# Mutating an antibody Fv against translation initiation factor IF-1

Target, translation initiation factor IF-1: METENTNINNTNNSQSSNQQSSQKAIRTEGRVLEALPNAFFKVLLDDKREIMGFLSGKMRLNKITILPGDKVTIEMSPYDKDKGRIVYRLK

Starting Fv, with heavy (H:) and light (L:) chains each numbered sequentially: VH: QVQLVQSGAEVKKPGSSVKVSCKASGYTFTKYTINWVRQAPGQGLEYLGIIYPLVDVSNYNEKFKGRVTITADKSTSTAYMELSSLRSEDTAVYYCARRPALSTSSGKDESVWGQGTMVTVSS VL: DVVMTQSPLSLPVTLGQPASISCRSSQSLLSLNGYTELYWFQQRPGQSPRRLIYQVSNRDSGVPDRFSGSGSGTDFTLKISRVEAEDVGVYYCMQSLQSPWTFGQGTKLEIK

Co-folded model of the target and the binder:
């Protein structure tokens, strides 16, 4: 069952909200390769790194479903090369 | 019911290429990955790479970088592995194997391997 | 790459006796999702590999209960409580936590 994405996919509002809460985070894009147990995802970043993605709290509250093939925006710490937080589903 | 059927044995000369097919049946092709593994005579298993057919994304063992290409044709439910610039050490049995890409149960799906394709590289 | 090291590489066993195969990884195989991505495969002579154990300790359907897996982190064990003639073959551990997936060298189990 798909959910409405208006509040999460709003590029202007979503970007400013996430920027305030993650000042040191870097945003990058990737493609979901696998859905894993416990709401984790294997993501191939545009720079070819494979990382472990997990849904942001807001995406979980809004019941956003992530499937293999989805293009996503990932927030990553510059100090953590292996995991990132999925903050948007693009398409 | 679930099957992976590979193309037949091949004899190749050094410097040439080989393309092995892996036809899937009995399941929804795009819900699983196809992985390629080889085994030289008397040796262990060596991973070549993976394709995610739903999104047409492949990843390769860097050891084979530039020589291996893995593709899939969703319309025929067939995956392919092509190895170029063949050398005698590429003589091996090549296997395809499936694994779930969308997991709601962490390993209960049947482990299925193709029958293997012998590729012999000799002058 | 994650290096998988098996011991022993050759394992002659008397019928009816236990067998134990060790597998060590060069880094933890524990995923952030809470699962440990360690697998055991059996390859009988002349056959394709067959998965025996998924995620450390779970037996595949049709695998006899004399096979058991254990371990955590970087240290794992496959045990056969009583070896039977059909158990002859090569056993591989494998990790799927990181690409490329890597196998141990294999342990050849033989009846002596």
């Amino acid at each position: 069952m798909e959910t409405e994405n208006t509040n999460i996919n709003n590029t202007n509002n979503s970007q400013s909200s996430n920027q305030q809460s993650s000042q040191k985070a870097i945003r990058t894009e990737g493609r979901v390769l696998e859905a894993l147990p416990n709401a984790f995802f294997k993501v191939l970043l545009d720079d070819k790194r494979e990382i472990m993605g997990f849904l942001s709290g807001k995406m979980r509250l809004n019941k956003i479903t992530i499937l293999p093939g989805d293009k996503v925006t990932i927030e990553m710490s510059p100090y953590d090369k292996d995991k990132g937080r999925i903050v948007y589903r693009l398409k | 019911q679930v099957q992976l059927v590979q193309s037949g044995a091949e004899v190749k000369k050094p410097g040439s290429s080989v393309k092995v097919s892996c036809k899937a049946s009995g399941y929804t092709f795009t819900k699983y990955t196809i992985n390629w593994v080889r085994q030289a005579p008397g040796q262990g298993l060596e991973y070549l790479g993976i394709i995610y057919p739903l999104v047409d994304v492949s990843n390769y063992n860097e050891k084979f970088k530039g020589r291996v290409t893995i593709t899939a044709d969703k319309s025929t439910s067939t995956a392919y592995m092509e190895l170029s610039s063949l050398r005698s050490e590429d003589t091996a049995v090549y296997y395809c194997a499936r694994r779930p890409a969308l997991s709601t149960s962490s390993g209960k799906d049947e482990s299925v391997w193709g029958q293997g394709t012998m590729v012999t590289v000799s002058s | 790459d994650v290096v998988m090291t098996q011991s022993p590489l050759s394992l002659p066993v008397t019928l009816g006796q236990p067998a134990s195969i060790s597998c060590r990884s060069s880094q933890s195989l524990l995923s952030l999702n809470g699962y440990t991505e360690l697998y055991w495969f059996q390859q009988r002579p002349g056959q394709s590999p067959r998965r025996l154990i998924y995620q450390v300790s779970n037996r595949d359907s049709g695998v006899p209960d004399r096979f058991s897996g254990s371990g955590s982190g970087t240290d794992f064990t496959l045990k056969i409580s009583r070896v039977e003639a059909e158990d002859v073959g090569v056993y591989y551990c494998m990790q799927s936590l990181q690409s490329p997936w890597t196998f141990g060298q294999g342990t050849k189990l033989e009846i002596k």

Everything said here about structures and binding was computed rather than measured.

## Trial 1: H:V55T and H:N59V

In CDR-H2, H:Val55 lay against the target's Arg31 and Gly69 (target residues carry no prefix), and H:Asn59 hydrogen-bonded to Glu50. Mutating both left predicted binding about the same, so the starting design remained the running best. H:Thr55 kept only Gly69, while H:Val59 lost the hydrogen bond and grazed Leu33, Leu44 and Glu50. Neither lost contact seemed essential here.

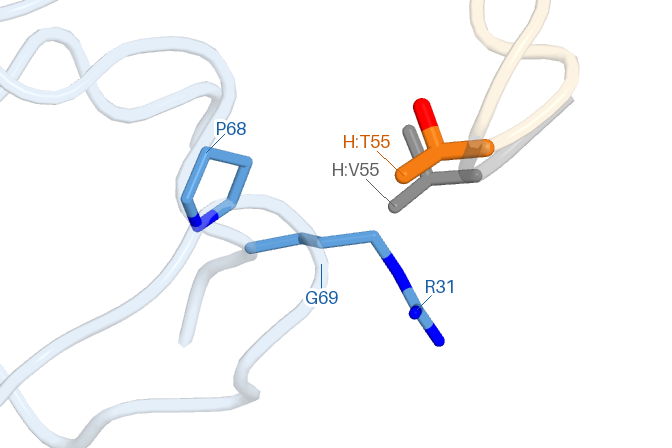
H:V55T near Arg31, Pro68 and Gly69, with the old side chain gray, the new one orange and target residues blue. Dashes in these pictures mark polar contacts in a single prediction; the discussion ignores those that don't recur across predictions.

## Trial 2: H:L102V and L:L97V

H:Leu102 in CDR-H3 rested on Pro68, whereas L:Leu97 in CDR-L3 had no lasting target contact. The pair was predicted to boost binding and was carried forward. H:Val102 met both Ala35 and Pro68, and L:Val97 still had no steady partner. The shorter heavy-chain residue may have fitted more snugly, but neither mutation was tested alone.

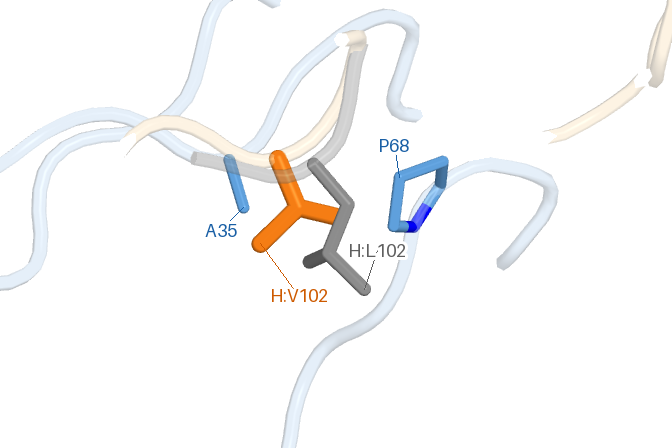
H:L102V beside Ala35 and Pro68.

## Trial 3: H:V55W and L:L32W

H:Val55 contacted Arg31 and Gly69, and L:Leu32 in CDR-L1 leaned on Met52 and Lys83. With two tryptophans, the Fv was far less likely to bind, by the model, and both were dropped. No reliable complex emerged. One or both sites probably lacked room for an indole ring.

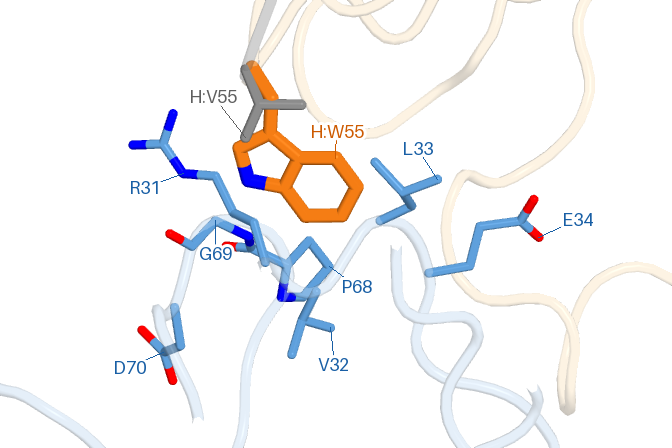
H:V55W overlaid on the earlier pose, near Arg31, Leu33, Pro68 and Gly69.

## Trial 4: L:S31N

L:Ser31 in CDR-L1 only brushed Met52. Asparagine there was predicted to diminish binding sharply, so serine stayed. The Fv could no longer be placed with confidence, which so faint a contact did not explain. Perhaps the loop needed a small residue to hold its shape.

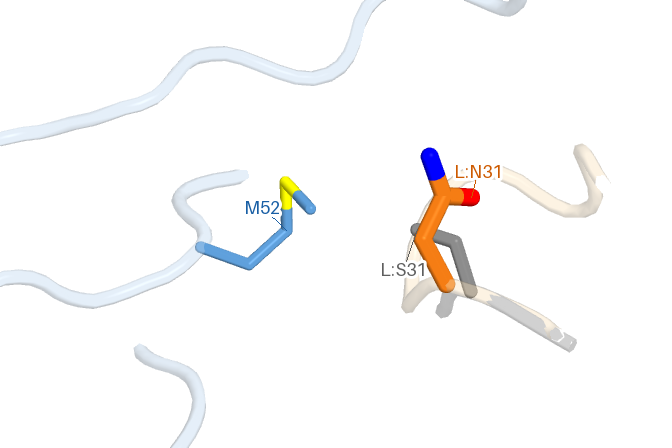
L:S31N overlaid on the earlier pose, beside Met52.

## Trial 5: H:T104L and H:S105K

H:Thr104 and H:Ser105 in CDR-H3 both skimmed Pro37. By the model, the double mutant was less likely to bind, and it was set aside. The new side chains made only glancing contacts. H:Val55 gained Pro68 and H:Val57 gained Arg31, but H:Val102 left Ala35, and the hydrogen bonds from H:Tyr52 to Glu34 and H:Ala101 to Ala35 disappeared. Larger residues at the edge may have unsettled the centre.

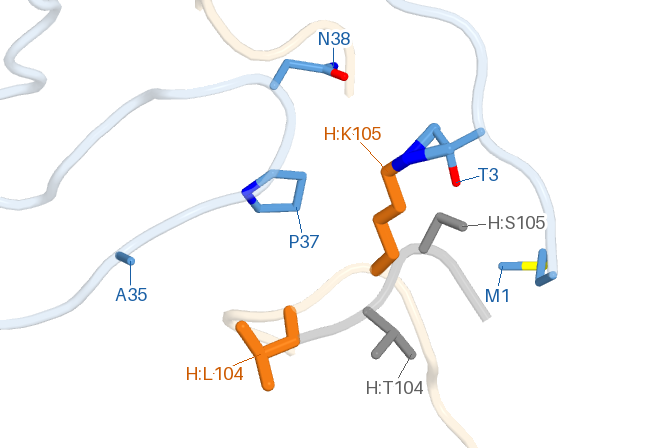
H:T104L and H:S105K near Ala35, Pro37 and Asn38, with the old binder overlaid on the new pose.

## Trial 6: H:P100Y

H:Pro100 in CDR-H3 lightly touched Glu34. Tyrosine was predicted to diminish binding and was not kept. It found no steady target partner. Because proline restricts the backbone, its value probably lay in shaping the loop.

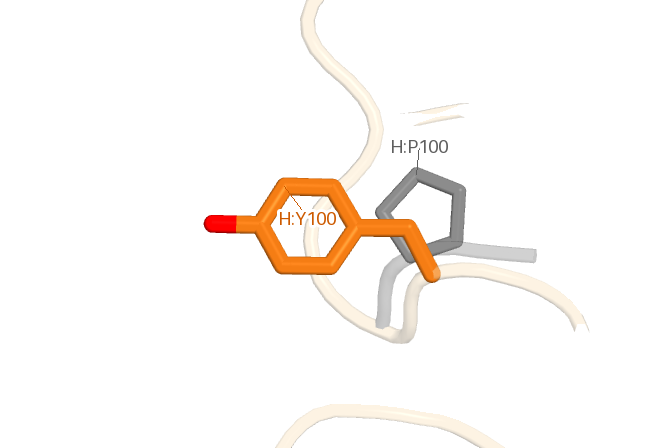
H:P100Y, with no target residue close enough to draw.

## Trial 7: H:A101V

H:Ala101 in CDR-H3 shared a backbone-to-backbone hydrogen bond with Ala35. Valine made the Fv far more likely to bind, by the model, and joined the running best. It preserved that bond and added packing against Pro68. Valine branches close to the backbone and suits extended conformations, so it plausibly supported the pairing with the target's strand while burying more nonpolar surface.

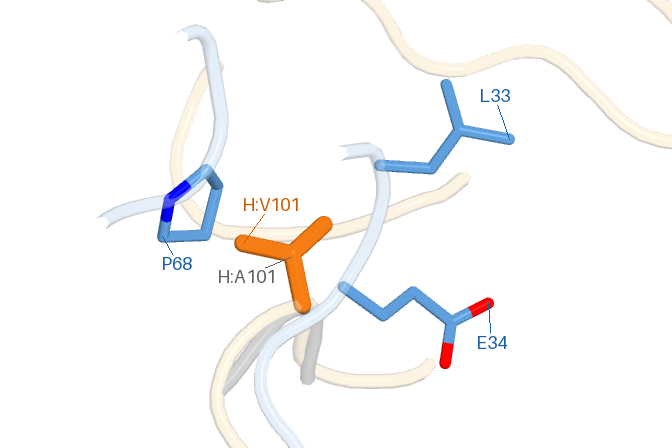
H:A101V among Leu33, Glu34 and Pro68.

## Trial 8: H:V102M and L:N33W

H:Val102 sat against Ala35 and Pro68, while L:Asn33 in CDR-L1 contacted Phe40 and made a backbone hydrogen bond to Asn38. These mutations were predicted to diminish binding greatly and were discarded. No dependable binding arrangement was found. Either the longer methionine or the bulky tryptophan could have crowded a close fit.

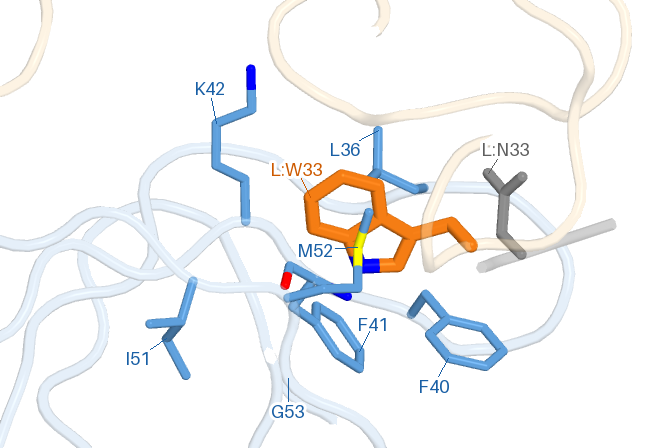
L:N33W overlaid on the earlier pose, near Leu36, Phe40, Lys42 and Met52.

## Trial 9: H:V102Y and L:Y35W

H:Val102 touched Ala35 and Pro68, and L:Tyr35 in CDR-L1 lay on Pro37. The model rated this variant much less likely to bind, leaving the running best unchanged. The Fv shifted: H:Tyr102 traded Ala35 for Leu67, L:Trp35 retained Pro37, and H:Ser103 gained Leu36. The larger rings may have made their contacts at the expense of the overall fit.

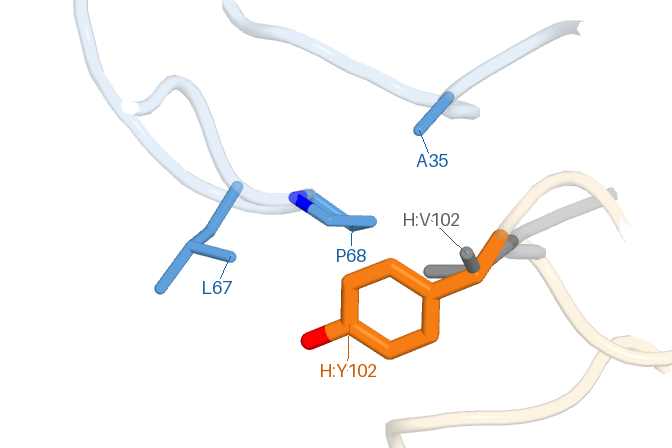
H:V102Y beside Ala35, Leu67 and Pro68.

## Trial 10: H:Y52Q and L:Y35I

H:Tyr52 in CDR-H2 pressed against Leu33 and Glu34 and hydrogen-bonded to the latter, while L:Tyr35 covered Pro37. Replacing both was predicted to diminish binding severely, so the tyrosines stayed. The resulting complex was too uncertain to interpret. Flat aromatic faces pack well on leucine and proline, and losing either could have been costly.

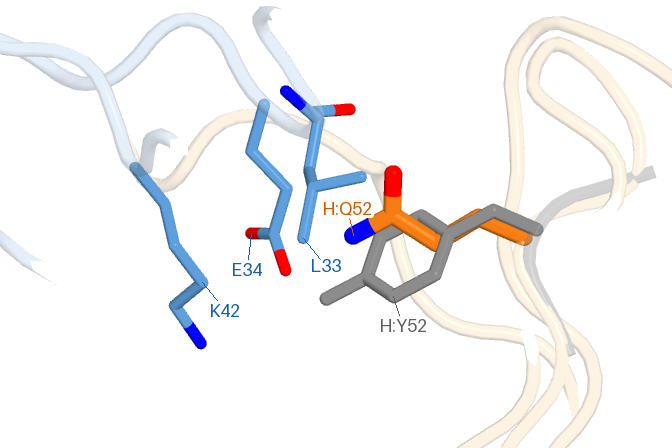
H:Y52Q overlaid on the earlier pose, near Leu33, Glu34 and Lys42.

## Trial 11: H:V57W and L:E37Y

H:Val57 in CDR-H2 contacted Leu33 and Leu44, whereas L:Glu37 in CDR-L1 had no steady target partner. This variant was more likely to bind, by the model, and became the running best.

H:Trp57 kept both leucines, reached Lys48 and hydrogen-bonded to Glu50, while L:Tyr37 grazed Pro37. As the Fv shifted, H:Arg99 regained a salt bridge to Glu34 seen in the starting design, though it also approached the positive Lys42. Tryptophan's broad ring and NH donor seemed suited to a nonpolar patch bordered by an acid, but removing the light-chain charge may also have helped.

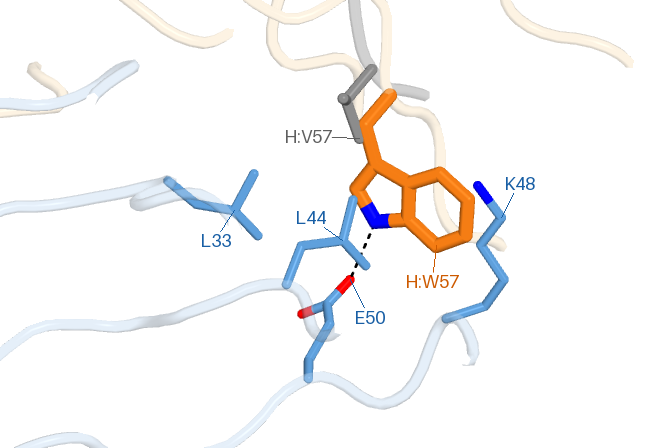
H:V57W among Leu33, Leu44, Lys48 and Glu50.

## Trial 12: H:V101F

H:Val101 now nestled against Glu34 and Pro68, its backbone still bonded to Ala35. Phenylalanine was predicted to diminish binding drastically and was rejected. The model could not settle on a placement. Together with the gain from alanine to valine, this suggested a space that accepted a small branch but not a ring.

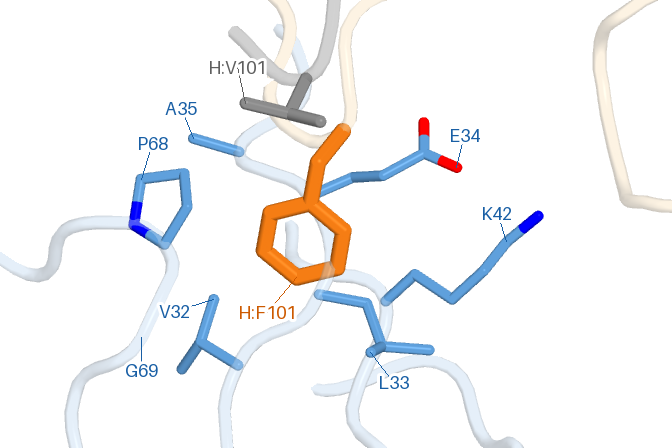
H:V101F overlaid on the earlier pose, near Glu34, Ala35 and Pro68.

## Trial 13: H:W57V and L:N33D

H:Trp57 engaged Leu33, Leu44, Lys48 and Glu50, and L:Asn33 engaged Asn38 and Phe40. The mutant was less likely to bind, by the model, and was not retained. In a shifted complex, H:Val57 held only the leucines, and H:Ser103 lost Pro37. L:Asp33 kept the asparagine's contacts and added Leu36 and Pro37. Losing tryptophan's reach was a plausible cause, although the new charge could also have mattered.

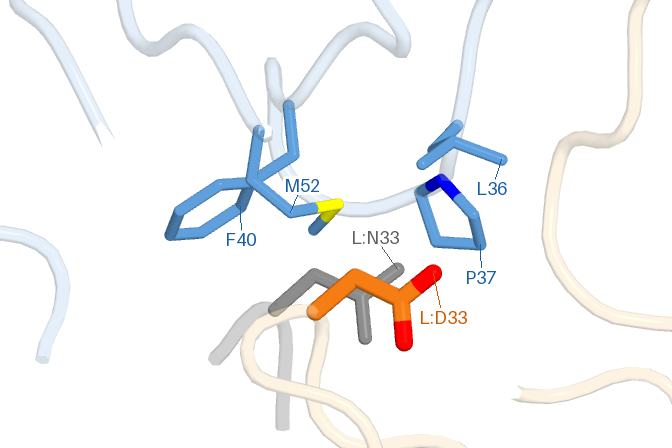
L:N33D near Leu36, Pro37, Phe40 and Met52.

## Trial 14: H:L54K and L:L32D

H:Leu54 in CDR-H2 rested on Pro68, and L:Leu32 sat among Phe40, Met52 and Lys83. Introducing charges at both sites was predicted to diminish binding steeply, and the leucines remained. No trustworthy complex resulted. Burying a charge against nonpolar groups strips away its water with little compensation, which may have hurt at either site.

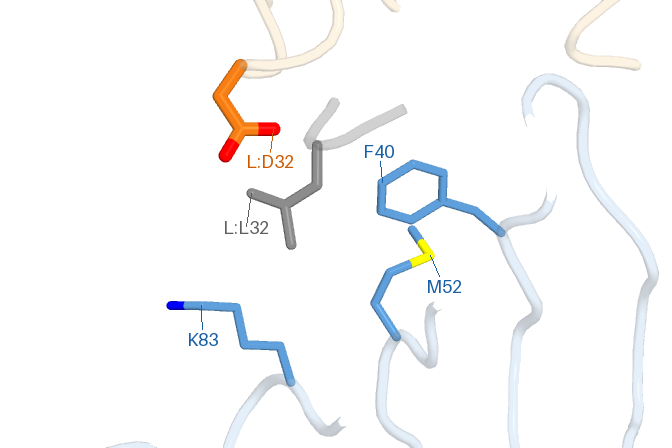
L:L32D overlaid on the earlier pose, beside Phe40, Met52 and Lys83.

## Trial 15: H:T104W and L:L32E

H:Thr104 just reached Pro37, while L:Leu32 contacted Phe40, Met52 and Lys83. By the model, this pair left the Fv far less likely to bind, and it was dropped. Its position on the target was unresolved. Glutamate probably suited the largely nonpolar patch poorly despite the nearby Lys83, though the added tryptophan could equally have interfered.

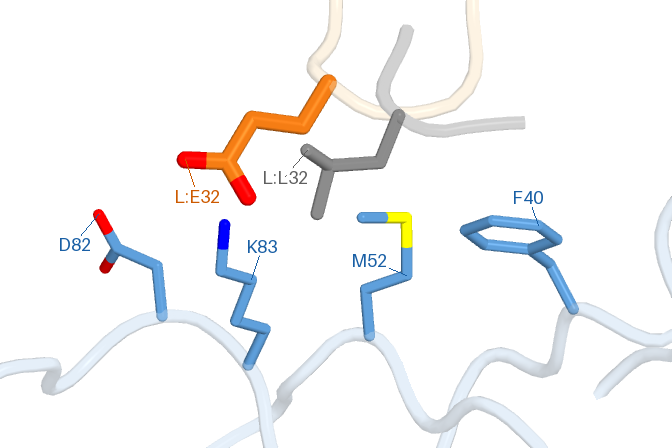
L:L32E near Phe40, Met52, Asp82 and Lys83.

## Trial 16: H:Y52V and H:S105T

H:Tyr52 lay across Leu33 and Glu34, hydrogen-bonding to the acid, and H:Ser105 brushed Pro37. The mutations were predicted to diminish binding greatly, so neither was kept. H:Val52 scarcely reached Leu33, and H:Thr105 remained peripheral. The Fv moved, separating H:Trp57 from Lys48 and breaking the hydrogen bonds from H:Trp57 and H:Asn59 to Glu50. The tyrosine may have anchored CDR-H2, although it was never mutated alone.

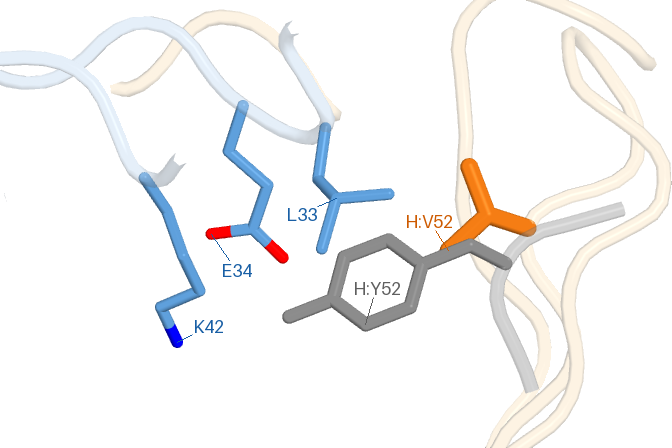
H:Y52V beside Leu33, Glu34 and Lys42.

## Trial 17: H:R99H and H:V101I

In CDR-H3, H:Arg99 formed a salt bridge with Glu34 near Lys42, and H:Val101 engaged Glu34, Ala35 and Pro68. The model judged the variant much less likely to bind, and the running best stood. H:His99 had no lasting contact, and H:Ile101 kept only Glu34. The complex shifted, again losing the CDR-H2 links to Lys48 and Glu50. Histidine was probably too short and too weakly charged to replace arginine, and isoleucine may have overfilled its site.

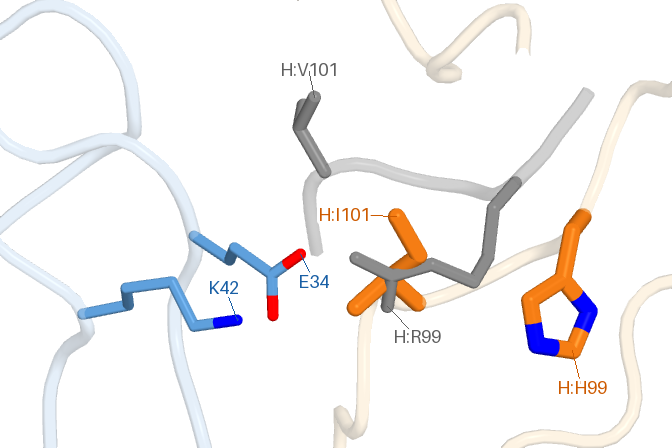
H:R99H and H:V101I near Glu34 and Lys42, with the old binder overlaid on the new pose.

## Trial 18: H:W57V and H:V102L

H:Trp57 spanned Leu33, Leu44, Lys48 and Glu50, while H:Val102 met Ala35 and Pro68. Restoring both starting residues was predicted to diminish binding sharply, and the reversal was discarded. With the Fv displaced, H:Val57 held only Leu33 and H:Leu102 only Pro68, although L:Asn33 gained a hydrogen bond to the Pro37 backbone. The lost contacts suggested that the two heavy-chain mutations mattered jointly, without revealing each one's share.

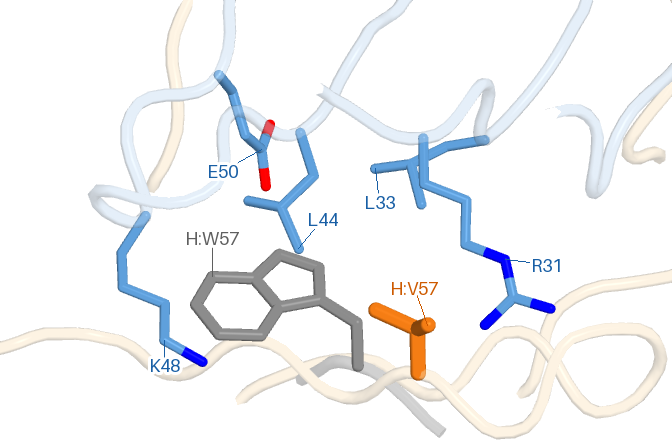
H:W57V near Arg31, Leu33, Leu44, Lys48 and Glu50.

## The final design

The overall best came from trial 11 and carried H:V57W, H:A101V, H:L102V, L:E37Y and L:L97V. By the model, it was far more likely to bind than the starting Fv, and its interface was predicted with confidence.

Final sequence: VH: QVQLVQSGAEVKKPGSSVKVSCKASGYTFTKYTINWVRQAPGQGLEYLGIIYPLVDWSNYNEKFKGRVTITADKSTSTAYMELSSLRSEDTAVYYCARRPVVSTSSGKDESVWGQGTMVTVSS VL: DVVMTQSPLSLPVTLGQPASISCRSSQSLLSLNGYTYLYWFQQRPGQSPRRLIYQVSNRDSGVPDRFSGSGSGTDFTLKISRVEAEDVGVYYCMQSVQSPWTFGQGTKLEIK

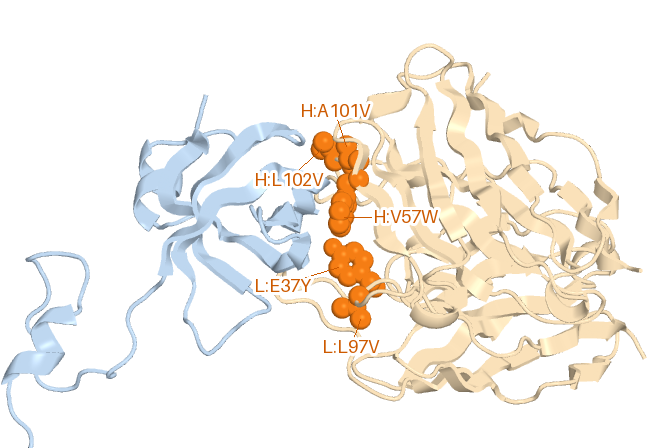
The whole final complex, with the target pale blue, the binder pale orange and side chains that differ from the start as orange spheres.

## What IF-1 wanted from a binder

The predictions favored a close fit between CDR-H3 and the target strand around Ala35, with backbone hydrogen bonds from H:Val101 and H:Ser103. Compact valines at H:101 and H:102 suited the surface beside Pro68, though only H:A101V showed its benefit in isolation. H:Arg99 supplied a long, positive partner for Glu34, and H:Pro100 probably shaped the loop.

In CDR-H2, they favored aromatics able to donate hydrogen bonds: H:Tyr52 at Leu33 and Glu34, and H:Trp57 reaching from Leu33 and Leu44 to Lys48 and Glu50. Nonpolar H:Leu54 covered Pro68. In CDR-L1, the favored arrangement kept a small L:Ser31, a nonpolar L:Leu32 against Phe40 and Met52, L:Asn33 beside Asn38, and the L:Tyr35 ring on Pro37.

The predictions argued against a ring at H:101, tyrosine at H:100 and asparagine at L:31. Paired mutations also cautioned, less specifically, against charges at H:54 and L:32, replacing H:Tyr52, H:Arg99 or L:Tyr35, and extra bulk at H:55, H:102, H:104, H:105, L:32 or L:33. A larger side chain appeared most useful where it added contacts while preserving those already there.